Scientist: The target is an HD domain-containing protein from unclassified Lachnospiraceae, possibly just one domain of it: MREEIIKKAADFLQTELRKTVGFTDRTERMVEYRIEHSFRVARIAREIAKGEGFDEERMYVAALLHDIGYTVQYESAEDASRHGRVGAEIARPFFKELGYTDAEVEEMCYGIAIHVDDTSDFSGERTPFALTVGDADNIDRFDAYRIYEGLEFMKFSEMPLAEQIDFTDKRISKLKQFREYPYGTKTADNMWHEKVDFQLEYFNRLKNQLESSSIATI

The starting design is a 94-residue minibinder: DEDFERLAEIKERLEELVRRRNREGAIELARENASFIEDLFEELEDEDDEELFELLWEFVLLIEFVSFKFGNDAFDLPMDFYFLFMRLRRRRRR

Where does it sit?

Colleague: Binder helix 2 meets target F153, M154 and K170, while helix 3 lies against target Y70, Y74 and S76 through S81. Helices 4 and 5 reach the target's basic R141 and R146 and aromatic F142, F178 and W192. All structures and effects here are computed, not measured. Each variant is compared with the reference, the best design so far, initially the starting one.

Scientist: What does D73N/L77N do in the binder?

Colleague: It is predicted to be neutral. Loop residue 73 goes from grazing target F153 to packing on target Y33. N77 in helix 4 keeps leucine's contact with target F153 and adds target E149 and a hydrogen bond to target R146. Binder D76 loses its salt bridge to that arginine, so gains and losses may cancel.

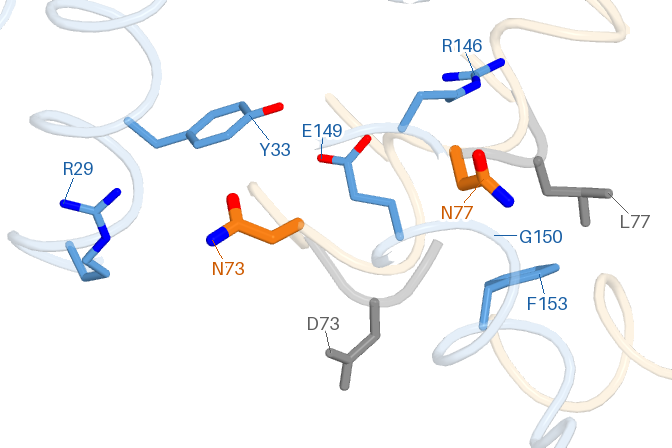
D73N/L77N near target Y33, R146, E149 and F153, with old side chains gray, new ones orange and target residues blue. Dashes in these pictures mark polar contacts in a single prediction; some don't hold up in repeat predictions, and the text doesn't count them.

Scientist: And R21F/R31H/M79I/F83L?

Colleague: This variant is predicted to impair binding. Loop residue F21 packs more closely on target T24 and D25, and H31 moves a backbone hydrogen bond from target F153 to M154. However, I79 gives up methionine's packing on target R141 and R146, and L83 leaves the target pocket of N138, F142, F178 and W192. The binder shifts, and no single substitution can be blamed.

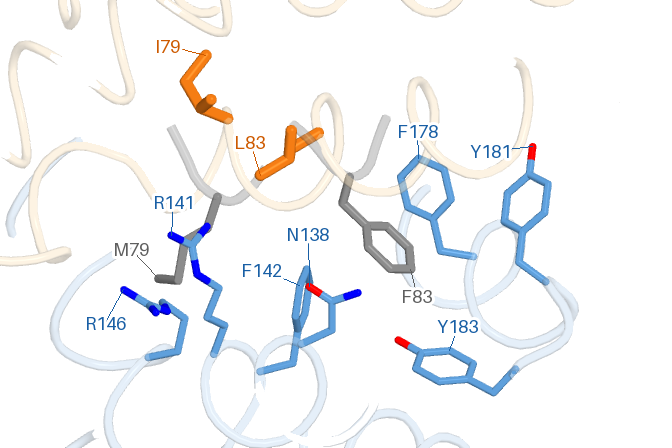
M79I/F83L beside target N138, R141, F142, R146 and F178.

Scientist: What about L62F/F65L in helix 3?

Colleague: The pair is predicted to be deleterious. F62 rests on target A77, which leucine only brushed, and L65 retains target S76, A77 and A80. The cost may lie elsewhere: the binder moves, breaking salt bridges from its D76 and D80 to target R146 and R171.

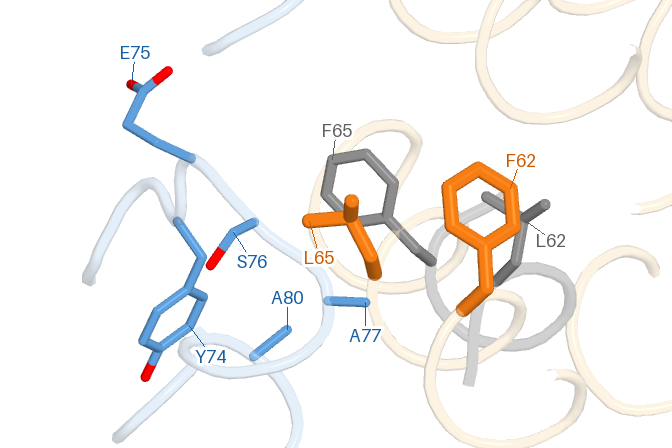
L62F/F65L with target S76, A77 and A80.

Scientist: How does L61A/A74Y fare?

Colleague: No real change is predicted. The small A61 loses leucine's packing on target S81, while Y74 in the binder loop, like the alanine, only skims target F153. In the shifted pose binder F68 gains contacts with target R26 and H83, perhaps offsetting losses at binder D76 and Y82.

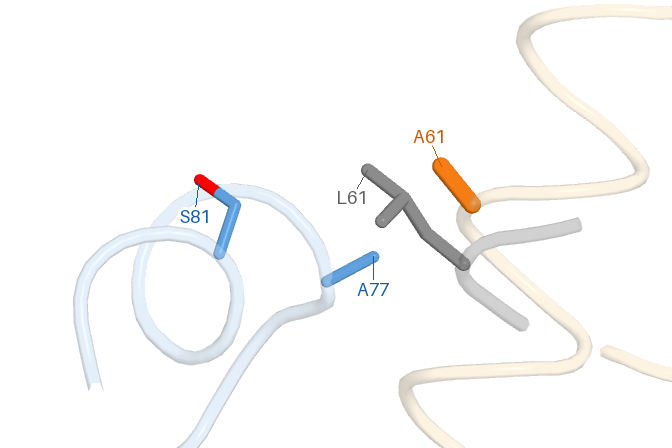
L61A next to target A77 and S81.

Scientist: Take L61W/F65I/G71W/F75H.

Colleague: Binding is predicted to be impaired. W61 spreads from target S81 onto A77, A80, H83 and V116. W71 reaches target F153, and H75 adds target Y145 and E149 to Y33. But I65 loses target A77, and the displaced binder's F68 leaves target Y74. Added bulk may make local contacts at the expense of overall fit.

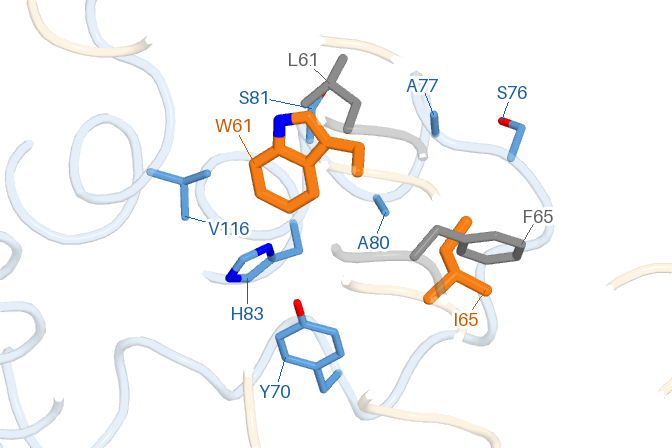
L61W/F65I against target S76, A77, A80, S81, H83 and V116.

Scientist: What happens with M79F/F83L?

Colleague: It is predicted to be neutral. Neither new side chain holds a steady contact, so their packing on target R141, R146 and the aromatic pocket disappears. The binder resettles, its D76 pairing with target R141 and its L77 packing on target R146 and E149. That may compensate, so filling the pocket appears dispensable in this pose.

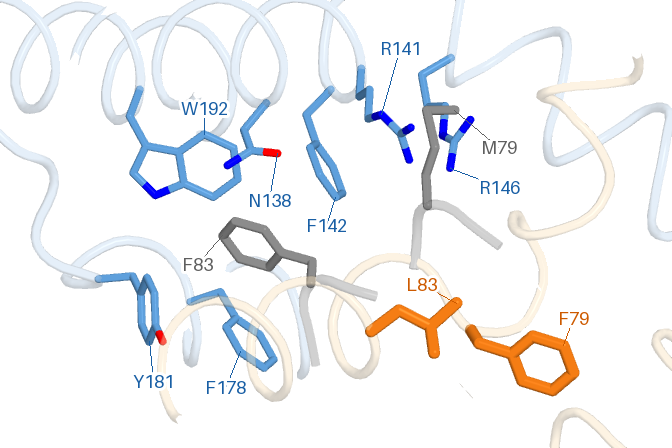
M79F/F83L near target R141, F142, R146, F178 and W192.

Scientist: And I27W/E28W in helix 2?

Colleague: That is predicted to be strongly deleterious. Originally I27 packs on target F153 and E28 has no lasting contact. Adjacent tryptophans might crowd this edge, but the variant has no reliable placement to confirm it.

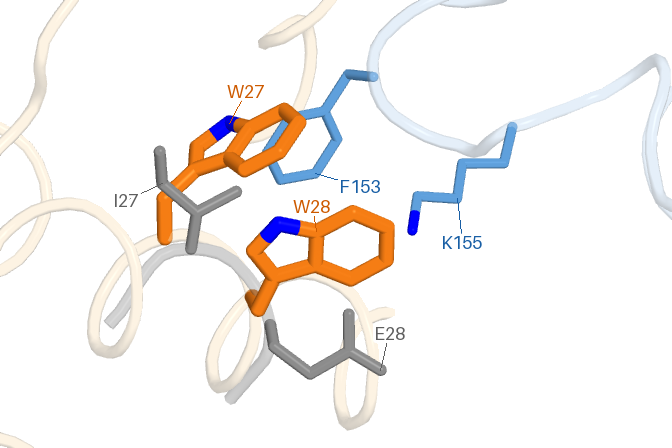
I27W/E28W laid onto the reference pose, beside target F153 and K155.

Scientist: What does A30D/L62W give?

Colleague: A large loss in predicted binding. A30 and L62 lie just within reach of target F153 and A77, respectively. A charge beside an aromatic ring or a bulky indole in a tight space could be costly, but the pose is too uncertain to tell.

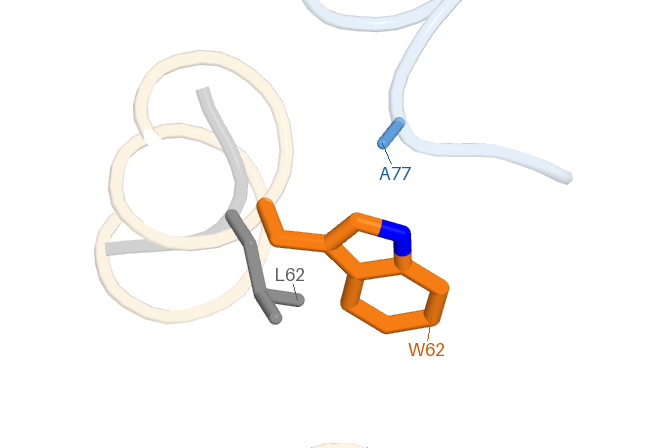
L62W beside target A77.

Scientist: How about S35T/L61I/L62Y/F65L?

Colleague: It is predicted to impair binding severely. The reference uses S35 to hydrogen-bond with target K170, and L61, L62 and F65 to face target S76 through S81. Threonine and isoleucine are beta-branched and less suited to helices, but with no dependable pose the cause stays open.

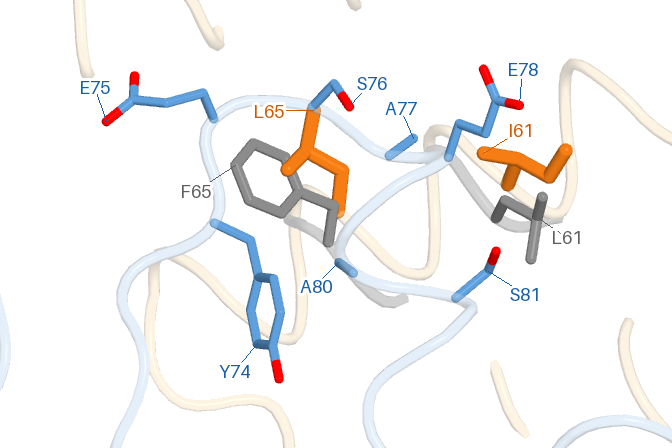
L61I/F65L with target S76, A77, A80 and S81.

Scientist: And R31M/K69N?

Colleague: These are predicted to be neutral together. M31 packs on target F153 and M154, dropping arginine's hydrogen bond to the F153 backbone but also its like-charge approach to target K155, plausibly an even trade. Residue 69 remains marginal near target T24, and the pose shifts.

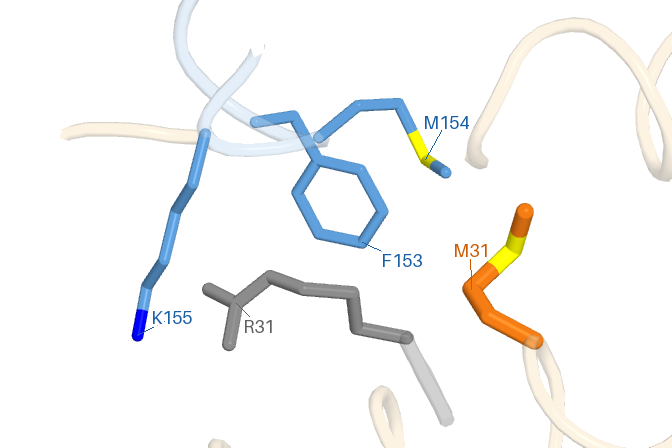
R31M beside target F153, M154 and K155.

Scientist: What is the effect of A30E/N72G?

Colleague: Predicted binding is essentially unchanged. E30 stays at the fringe of target F153, and loop residue G72 loses asparagine's packing on target Y33. Binder F68 picks up target R26, A80 and H83, possibly compensating. Evidently position 30 can tolerate an acid.

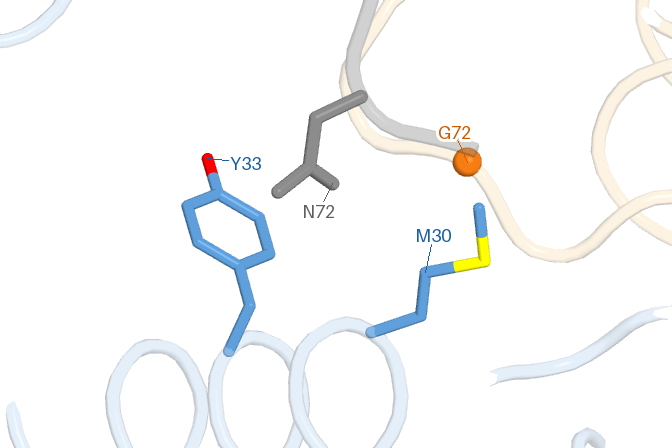
N72G near target M30 and Y33.

Scientist: What about K69L/F83Y?

Colleague: The combination is predicted to be highly deleterious. K69 only skirts target T24, D25 and M30, whereas F83 occupies the aromatic pocket. A hydroxyl can be costly to bury, but no trustworthy pose emerges and either substitution could be responsible.

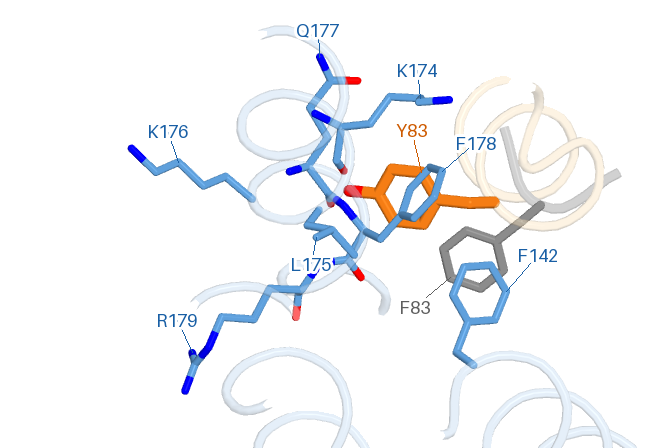
F83Y laid onto the reference pose, near target F142, Q177 and F178.

Scientist: And R31E/A74P/R90V/R93N?

Colleague: This set is predicted to impair binding greatly. It replaces R31, which bonds to the target F153 backbone, and R90, which packs on target Y181 and P182. A74 and R93 contribute little contact, though proline could constrain the loop. Without a credible pose, contacts cannot explain the result.

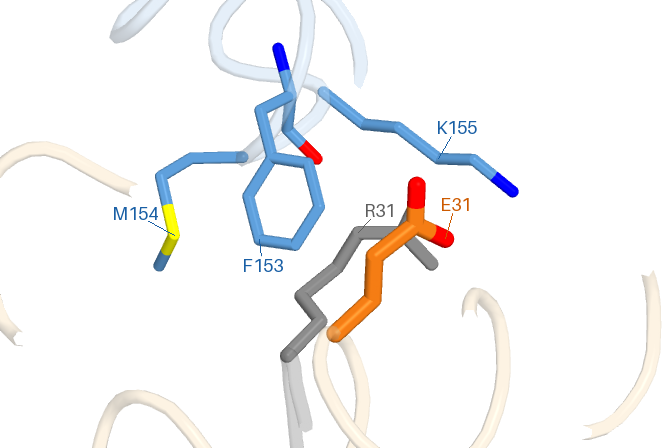
R31E with target F153, M154 and K155.

Scientist: What does L61K/F68L do?

Colleague: It is predicted to improve binding and becomes the reference. K61 only grazes target A77 and S81, where leucine packed on S81. L68 keeps target Y70 and Y74, adds H83 and forms a backbone hydrogen bond to target R26. Leucine may seat helix 3 more comfortably, although F68 makes those contacts in some neutral variants, so they cannot fully explain the gain.

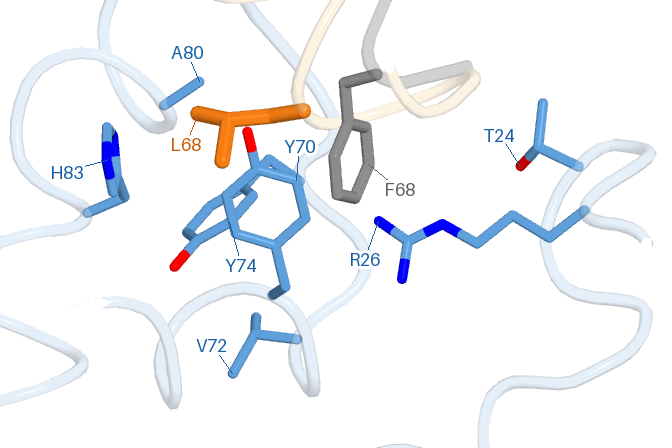
F68L among target R26, Y70, Y74 and H83.

Scientist: On that reference, how does L62V/F83Y fare?

Colleague: It is predicted to be neutral. V62 brushes target A77, as leucine does. Y83 leaves the pocket and lies loosely near target V116 and R141, while the binder shifts and its F81 meets target K174. Tyrosine therefore seems tolerable here through rearrangement.

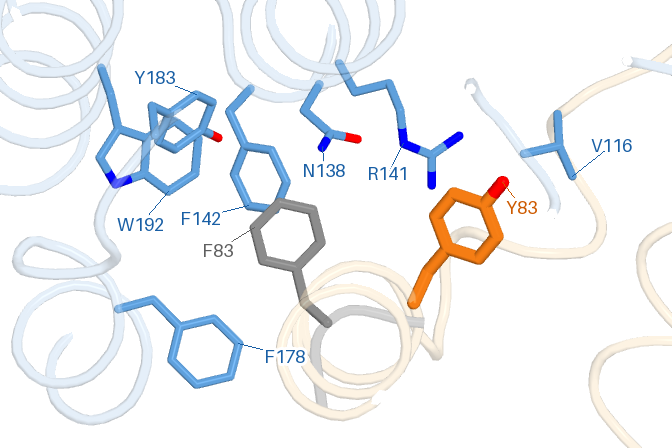
L62V/F83Y, shown at position 83 with target V116, R141, F142, F178 and W192.

Scientist: And F65I/R87S?

Colleague: The prediction is strongly deleterious. I65 keeps target S76, A77 and A80 but loses Y74 and E75. In helix 5, S87 gives up arginine's hydrogen bond and packing with target Q177, hardly reaching target Y181. Binder M79 also leaves target N138 and F142. Shortening both side chains may loosen separate patches at once.

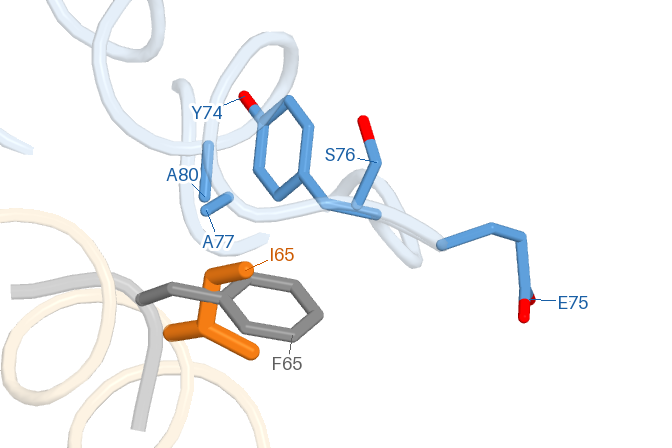
F65I against target Y74, E75, S76, A77 and A80.

Scientist: What about F65L/L77R/D80G/R87H?

Colleague: This variant is predicted to be beneficial and is the new reference. L65 retains target Y74, S76, A77 and A80. R77 trades packing on target F153 for Y33 and a salt bridge with target E149. G80 surrenders salt bridges to target R146 and R171, and H87 moves from target Q177 to Y181. The new charge pair and a more flexible loop may outweigh the losses, but no substitution is isolated, and F65L also occurs in deleterious variants.

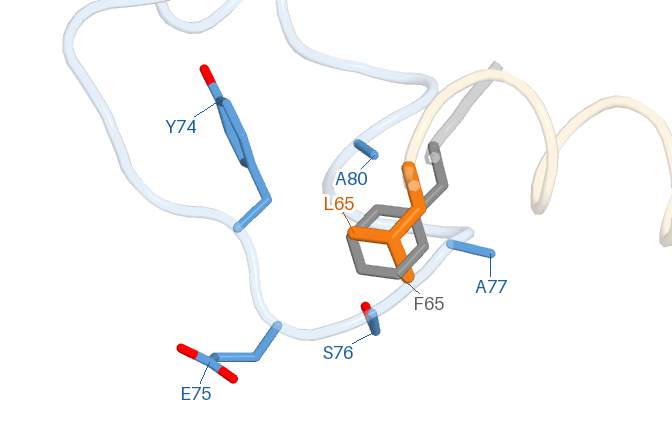
F65L with target Y74, S76, A77 and A80.

Scientist: And E64M/L84Q?

Colleague: It too is predicted to improve binding, and is carried forward. M64 in helix 3 keeps packing on target A80 and H83 but loses glutamate's hydrogen bond to H83; an uncharged chain may suit that partly covered spot. Q84 in helix 5 retains target F178 and adds a hydrogen bond to target K174, fitting a border between aromatic and charged surface. Either could supply the gain.

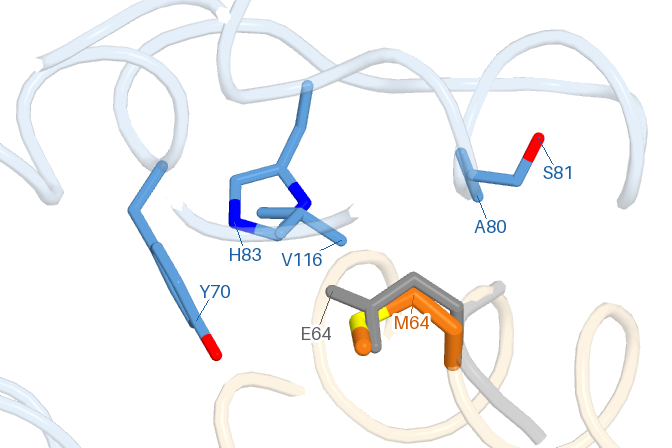
E64M beside target A80 and H83.

Scientist: Which design is best overall?

Colleague: The one carrying L61K/E64M/F65L/F68L/L77R/D80G/L84Q/R87H. It is predicted to bind far better than the start, with a confidently modelled interface: DEDFERLAEIKERLEELVRRRNREGAIELARENASFIEDLFEELEDEDDEELFELLWEFVKLIMLVSLKFGNDAFDRPMGFYFQFMHLRRRRRR

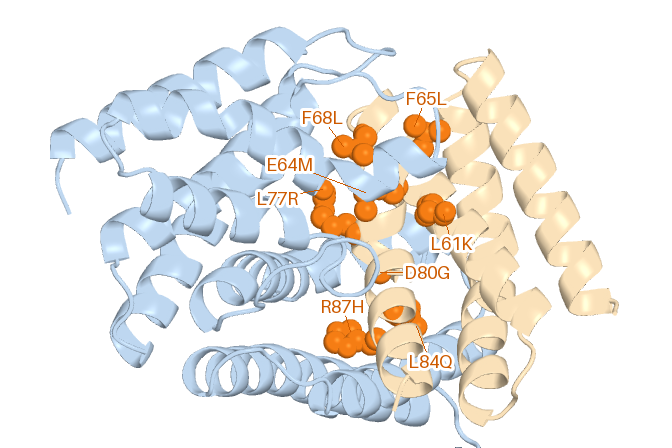
The final complex, with the target pale blue, the binder pale orange and side chains that differ from the start as orange spheres.

Scientist: So what does this target want from a binder?

Colleague: The predictions favor flexible, medium-sized hydrophobic side chains on binder helix 3: M64, L65 and L68 cover target Y70, Y74, A80 and H83. Binder I27 and M79 pack on target F153, and F83 fills the pocket around target F142, F178 and W192, though some shifted poses manage without it.

Around these patches, they favor complementary polar groups. In the final model, binder K61 pairs with target E78, R77 with target E149 and D76 with target R141, while binder E38, E42 and Q84 engage target K174. Binder H87 offers a ring to target Y181.

They disfavor variants with large aromatics at binder 62, tryptophans at 27 and 28, or isoleucine at 65, especially alongside serine at 87. Since every substitution comes with others, these preferences are best read as applying to combinations.